The starting design is an antibody Fv set against a HIT domain-containing protein from Alphaproteobacteria, covering two helices and the acidic loop that follows the later one.

Target: MDRRLLDVSYPVVELETAVVRLWRDFTHPGRALLIPLAEVREIHDLEAEDYFLLMAELRRLSRVLARLYQADKMNLACFGNQVPWLHWHVIPRRRDDAQWPLSVWEELPDPSPVDDEVLAEHAERLHWALLDDDGEMS

Starting design: VH: EVQLVESGGGLIQPGGSLRLSCVVSGFTFSRSNMSWIRQAPGKGLEWVSVIDSEGVAKYADSVKGRFTISRDSSQNTLYLQMNSLRAEDTAVYYCARLRGKNGAWGQGTLVTVSS VL: DIQMTQSPSPLSASVGDRVTITCQASQDIGEFLNWYQQKPGKAPKLLIHDAKKLQAGVPSRFSGSGSGTDFTFTISSLQPEDIATYYCQQDLDAEGTFGGGTKVEIK

Backbone model:
Amino acid sequence: MDRRLLDVSYPVVELETAVVRLWRDFTHPGRALLIPLAEVREIHDLEAEDYFLLMAELRRLSRVLARLYQADKMNLACFGNQVPWLHWHVIPRRRDDAQWPLSVWEELPDPSPVDDEVLAEHAERLHWALLDDDGEMS
Amino acid sequence: EVQLVESGGGLIQPGGSLRLSCVVSGFTFSRSNMSWIRQAPGKGLEWVSVIDSEGVAKYADSVKGRFTISRDSSQNTLYLQMNSLRAEDTAVYYCARLRGKNGAWGQGTLVTVSS
Amino acid sequence: DIQMTQSPSPLSASVGDRVTITCQASQDIGEFLNWYQQKPGKAPKLLIHDAKKLQAGVPSRFSGSGSGTDFTFTISSLQPEDIATYYCQQDLDAEGTFGGGTKVEIK
Repeated sequence: MDRRLLDVSYPVVELETAVVRLWRDFTHPGRALLIPLAEVREIHDLEAEDYFLLMAELRRLSRVLARLYQADKMNLACFGNQVPWLHWHVIPRRRDDAQWPLSVWEELPDPSPVDDEVLAEHAERLHWALLDDDGEMS
Repeated sequence: EVQLVESGGGLIQPGGSLRLSCVVSGFTFSRSNMSWIRQAPGKGLEWVSVIDSEGVAKYADSVKGRFTISRDSSQNTLYLQMNSLRAEDTAVYYCARLRGKNGAWGQGTLVTVSS
Repeated sequence: DIQMTQSPSPLSASVGDRVTITCQASQDIGEFLNWYQQKPGKAPKLLIHDAKKLQAGVPSRFSGSGSGTDFTFTISSLQPEDIATYYCQQDLDAEGTFGGGTKVEIK
């Protein structure tokens, strides 16, 4: 895993096809990274089975974050211009957040980092929520 | 339909041991967090323990070191090993999935700890 | 741990009365609060999830409100079949702790 992703994030859990990490800066609480275990550059470089399983995990991460952080909208982004290995930003957005309705990459606010104790608390909640299959039951 | 069926309760003397079982059907047990909740006679609901799908567990302070939650996904069964039982552990024990609108409960099994 | 404080307990009311039960969390739990009904000898039954959303089949006389630390459960017109003990339960962390319960009795 690229160190640049590790430096800006806190570990949450390893899923079947990807690792979930929590963004350290809380300008948008619950902003997370989904990082495929398969180190490929582009989404089209994934084998079809891996692609479908990864998309199911992306969908689950989005649903769980939306609930935990009471999002008005989810933003999902996949770039790779600096860190070329395939990864997603999965970002809960609220109408009262600092940058609404802009993307989180526009008009960057001053950083809002939090202590590791706060990160650990949020990571634990996300970990427990992601391992529960409530999205697959009626 | 979702069903949770507890068993293994009974009368035991203080210091004794019991193992509770909960057989589950109607949902993907291997991917669910599972909990034990107890209720002493005439008292409220008390969380006892929870276990995630990877076997990581948490316990109420009142039972730490004495109770062990475990699961067997091949048998769709949740367990609670209760050691060093005390009179205050007397309760109906419920197996439960405590997850929002998809919560589900068994009917409970009575554990009586009395000399 | 997140502690849940529930009041009143017990509560007596007449058929047709408006019944209000409150629940206070020891920390901000957003809307991660559920309300359960338990009749004697039965497992608890979920009535309301996410603070204010009724489960399917639950009569509209039941309602919930609040967010953060202060929550309210209301029965708009008490019916004889509503005699039960009511519990709040936080759903933010894995422990899922309960309030002390409110026994509702008919005068």

Binder residues carry HC (heavy chain) or LC (light chain) and are numbered sequentially along each chain; all others are the target's. HC N33, HC V50, HC D52, HC K58 and LC A94 surround helical W128. HC R31 and HC R99 reach the loop at D132 to D134, while LC D50 and LC D91 pair with R67. All structures and outcomes here are computed, with no experiment behind them. Each step modifies the template, the best design so far.

Step 1 is HC V56I/LC E31L. HC V56 in CDR-H2 grazes W128, and LC E31 in CDR-L1 grazes Q70. The variant is predicted to bind far less avidly than the template. It has no reliable pose, and such light contacts do not explain so large a loss.

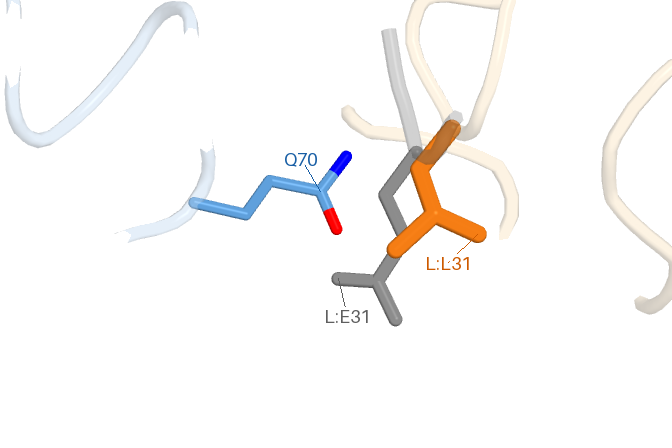
LC E31L beside target Q70, with the old side chain gray, the new one orange and target residues blue. Only one of the repeated predictions is pictured each time, with dashes for its possible hydrogen bonds; the text goes by what most predictions agree on, which may be fewer bonds.

Step 2 makes HC S32I/N33L in CDR-H1. HC S32 brushes L131 and D132; HC N33 lies against W128 and D132 and hydrogen-bonds to the W128 backbone. Computed binding is much weaker, with no settled pose. Leucine cannot form that side-chain bond, which may contribute.

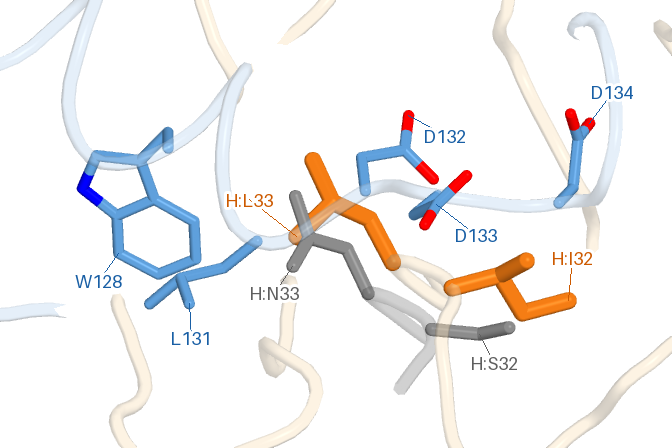
HC S32I/N33L with target W128, L131 and D132 to D134.

Step 3 is HC D52E/LC L92D. HC D52 in CDR-H2 rests on W128 and L131, and LC L92 in CDR-L3 on R125. Predicted affinity worsens sharply, and the model cannot place the binder with confidence. A longer acid may crowd W128, or aspartate may lose the leucine's packing.

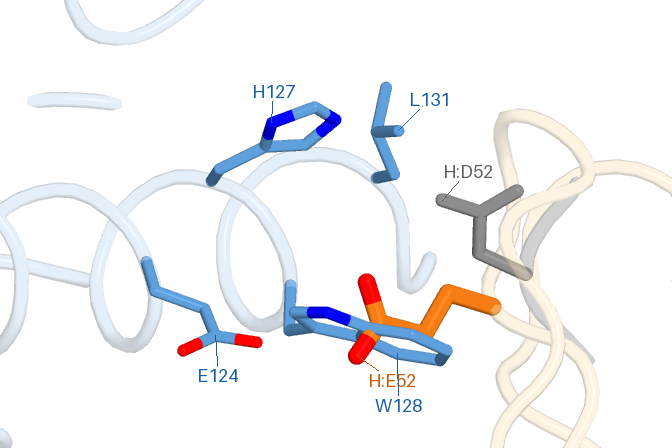
HC D52E, laid onto the earlier design's pose, near target H127, W128 and L131.

Step 4 is HC V50I/LC E31Q. HC V50 in CDR-H2 sits against W128, while LC E31 only skims Q70. As a result of the pair, expected affinity decreases steeply. No dependable pose emerges. Both replacements of LC E31 accompany large losses, so its charge may matter, though isoleucine could also crowd W128.

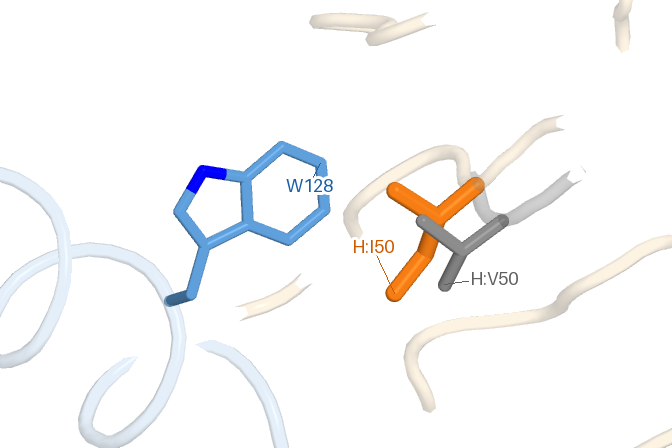
HC V50I next to target W128.

Step 5 makes HC F27W/R99Y. HC F27 in CDR-H1 has no lasting target contact. HC R99 in CDR-H3 salt-bridges D132 and lies against D134, close to the like-charged R67. The variant is expected to bind far less avidly, and its placement is uncertain. Removing a positive charge from the acidic loop is a plausible cause.

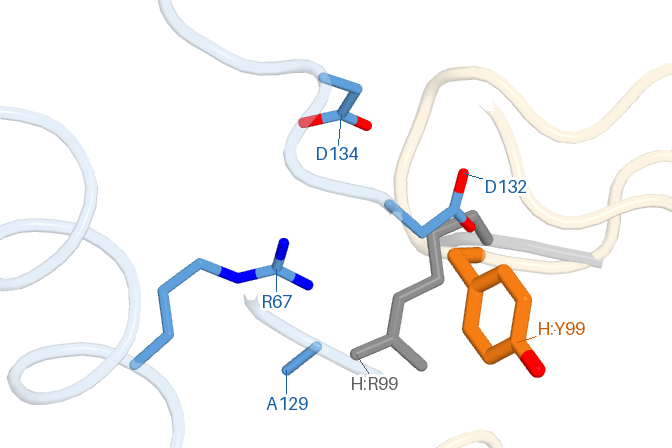
HC R99Y among target R67, A129, D132 and D134.

Step 6 is HC G26L/K58R. HC G26 in CDR-H1 stays clear of the target; HC K58 in CDR-H2 salt-bridges E124 and leans on W128. Computed binding is weaker. The arginine keeps both contacts, the leucine makes none, and new bonds appear from HC D52 to H127 and from HC R97 to D132 and D133. These contacts do not account for the decline.

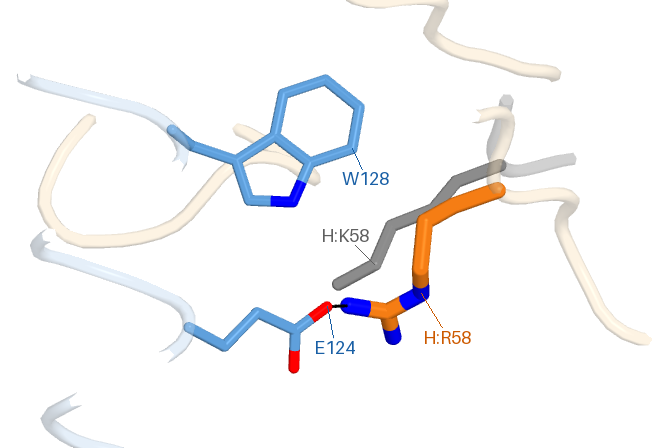
HC K58R with target E124 and W128.

Step 7 is HC S53R/LC G30S. HC S53 in CDR-H2 hydrogen-bonds to the L131 backbone, and LC G30 in CDR-L1 scarcely reaches Q70. Predicted affinity improves, and this becomes the template. HC R53 trades the bond for packing on L131, while LC S30 hydrogen-bonds to Q70. Together these seem to outweigh bringing an arginine near R60.

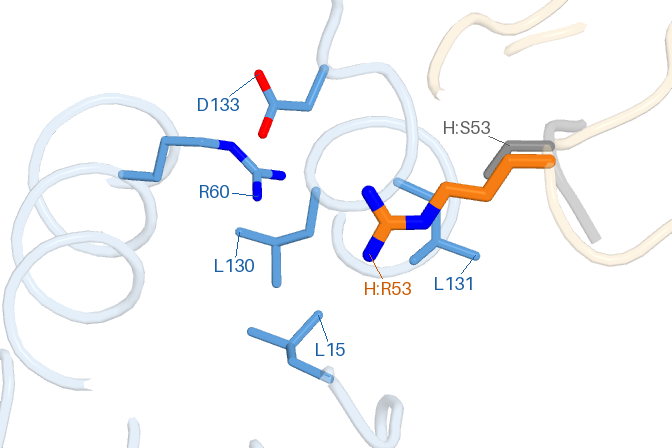
HC S53R near target L15, R60, L131 and D133.

Step 8 is HC D52N/LC A94P. Both old residues, the latter in CDR-L3, rest against W128. Expected affinity increases, and both changes are carried forward. The new residues stay on W128 and HC V56 joins them. HC E54 bonds to H127 and LC D93 pairs with R125, although HC N33 loses its bond to W128. A neutral amide of aspartate's size may suit the aromatic ring, and proline may steady its loop.

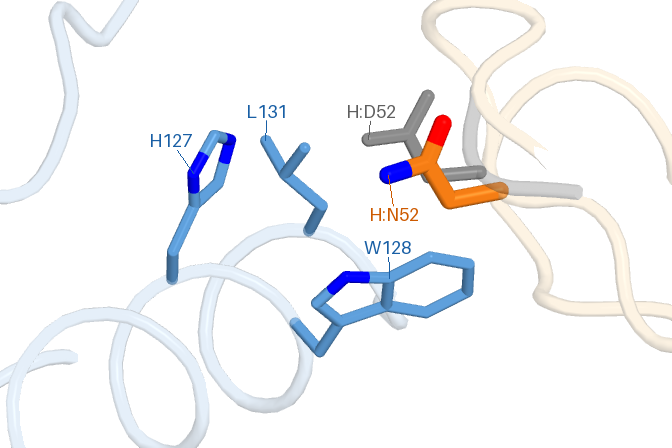
HC D52N beside target H127, W128 and L131.

Step 9 makes HC S32H/R99Y. HC S32 lightly touches D132 to D134; HC R99, now near R60, holds D132 by a salt bridge and a bond to its backbone. The variant is predicted to bind far less avidly than the template. The histidine hydrogen-bonds to D132 and D134, and the tyrosine bonds to R67 and lies along A129, D132 and D134. Neutral contacts apparently cannot replace the charge pair, consistent with step 5, although both changes tried at HC S32 also accompany large losses.

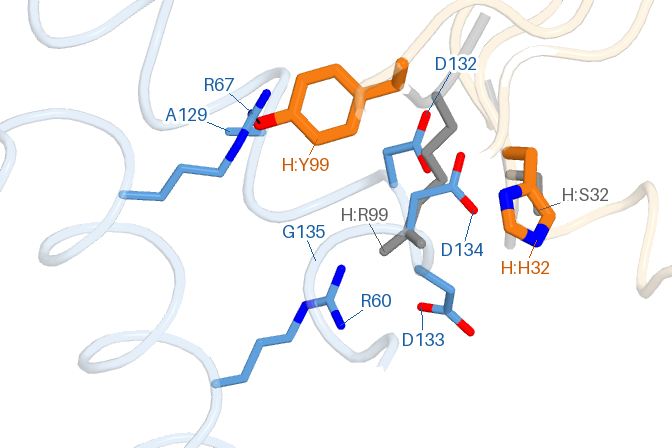
HC S32H/R99Y with target R67, A129 and D132 to D134.

Step 10 is HC N33G/I51L. HC N33 nestles against W128 and D132, with a backbone bond to the latter, while HC I51 in CDR-H2 just reaches W128. Computed binding is much weaker, and no trustworthy pose remains. Glycine here, like leucine earlier, discards the amide, suggesting that this spot wants a compact polar side chain.

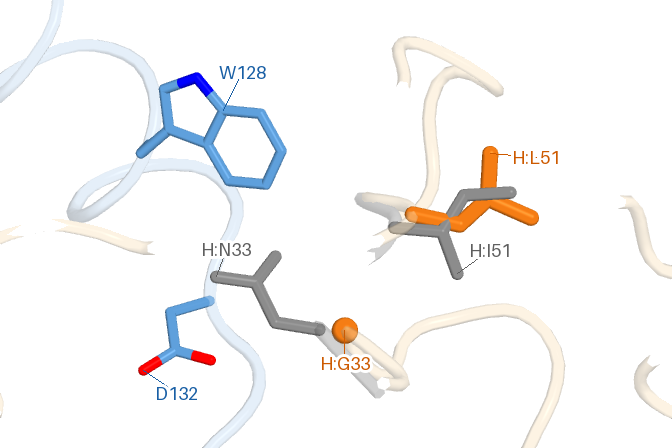
HC N33G/I51L with target W128 and D132.

Step 11 is HC V56E/LC F32V. HC V56 contacts W128, and LC F32 in CDR-L1 covers R67 and L68. Predicted affinity improves, giving a new template. HC E56 stays on W128 and takes over the H127 bond from HC E54, and HC N33 regains its bond to W128. LC V32 keeps only R67, while LC D50 settles against R67 and LC E31 against Q70. Glutamate seems to combine packing with polar reach, and the smaller valine may let its neighbors approach.

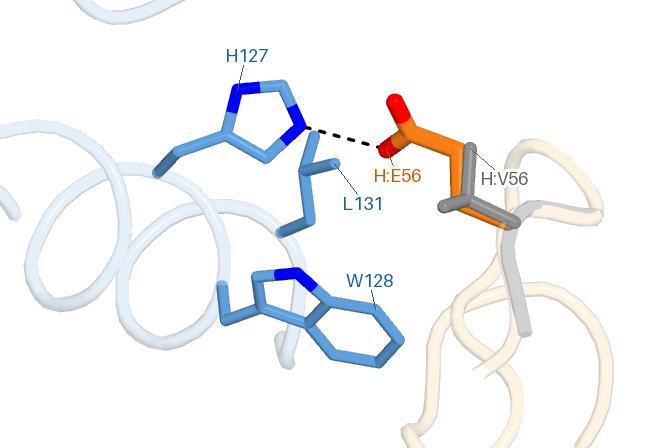
HC V56E near target H127, W128 and L131.

Step 12 is HC R31Y/LC D50E. HC R31 in CDR-H1, though near R60, salt-bridges E16 and D133; LC D50 in CDR-L2 pairs with R67. Expected affinity decreases, so the template stands. The tyrosine retains packing and a backbone bond with D133 but neither salt bridge, and the glutamate hardly meets R67. HC N33, HC R99 and LC V32 also lose contacts. The broken charge pairs probably outweigh a new bond from LC Q27 to E121.

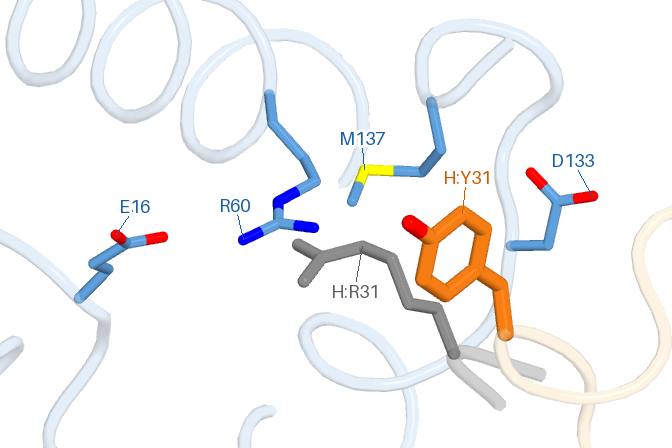
HC R31Y with target E16, R60 and D133.

Step 13 makes HC E56H/K58M. Both old residues flank W128, with HC E56 bonded to H127 and HC K58 paired with E124. The variant is predicted to bind less avidly than the template. The histidine only grazes W128, and the methionine touches E124 and W128 without a charge. HC E54 recovers the H127 bond, but that apparently does not compensate.

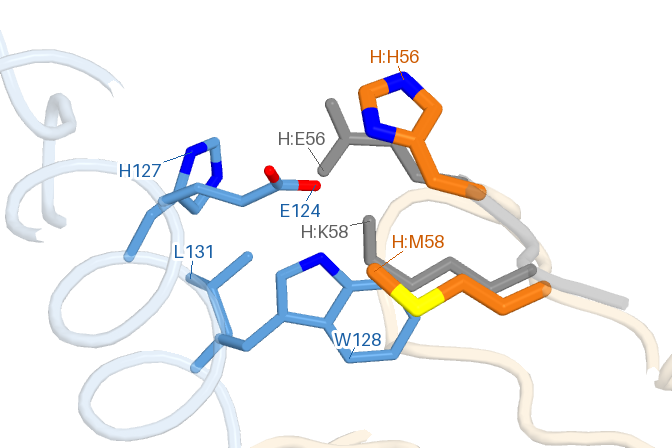
HC E56H/K58M with target E124, H127 and W128.

Step 14 is HC E54K/LC L92I. HC E54 in CDR-H2 rests on L131, and LC L92 on R125. Computed binding is essentially unaltered, and the template is kept. The lysine adds a bond to the E14 backbone, and the isoleucine and LC S30 reach L68, while LC D50 loses packing on R67. Both substituted positions keep their original packing, which may explain the tolerance.

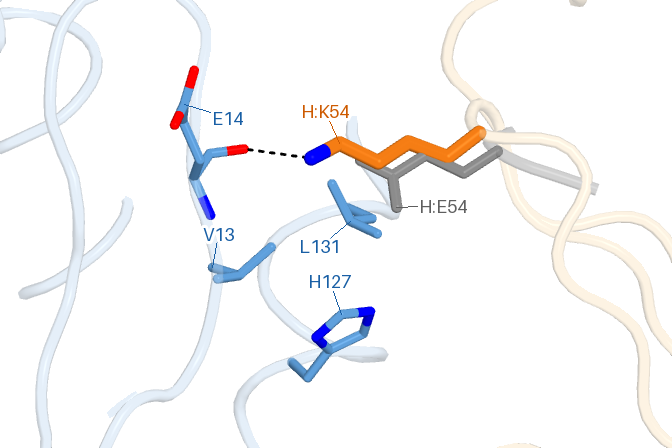
HC E54K near target E14, H127 and L131.

The best design is that of step 11, carrying HC D52N/S53R/V56E and LC G30S/F32V/A94P. Its modelled interface is confident, and it is predicted to bind far better than the start.

Final design: VH: EVQLVESGGGLIQPGGSLRLSCVVSGFTFSRSNMSWIRQAPGKGLEWVSVINREGEAKYADSVKGRFTISRDSSQNTLYLQMNSLRAEDTAVYYCARLRGKNGAWGQGTLVTVSS VL: DIQMTQSPSPLSASVGDRVTITCQASQDISEVLNWYQQKPGKAPKLLIHDAKKLQAGVPSRFSGSGSGTDFTFTISSLQPEDIATYYCQQDLDPEGTFGGGTKVEIK

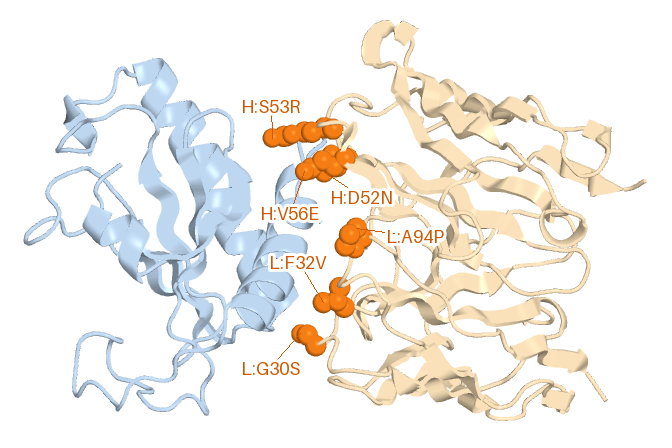
The final complex, with the target pale blue, the binder pale orange and side chains that differ from the start as orange spheres.

Changes come in pairs, so individual preferences are inferences. The predictions favor a close fit around W128 from HC N33, HC V50, HC N52 and LC P94, bordered by HC E56 bonding to H127 and HC K58 pairing with E124. The acidic loop suits positive side chains: HC R31 at D133 and nearby E16, HC R99 at D132 and D134, and HC K101 at E136. R67 suits the short acids LC D50 and LC D91 beside a small LC V32. R125 takes the acidic LC D93 and an aliphatic residue at LC 92, Q70 the polar LC S30 and LC E31, and L131 the long side chains of HC R53 and HC E54.

The predictions argue against neutralizing those salt bridges, replacing HC N33 or LC E31, enlarging HC S32, or lengthening the acids at HC 52 and LC 50. Even conservative changes beside W128 deserve caution, and added hydrogen bonds alone do not ensure better predicted binding.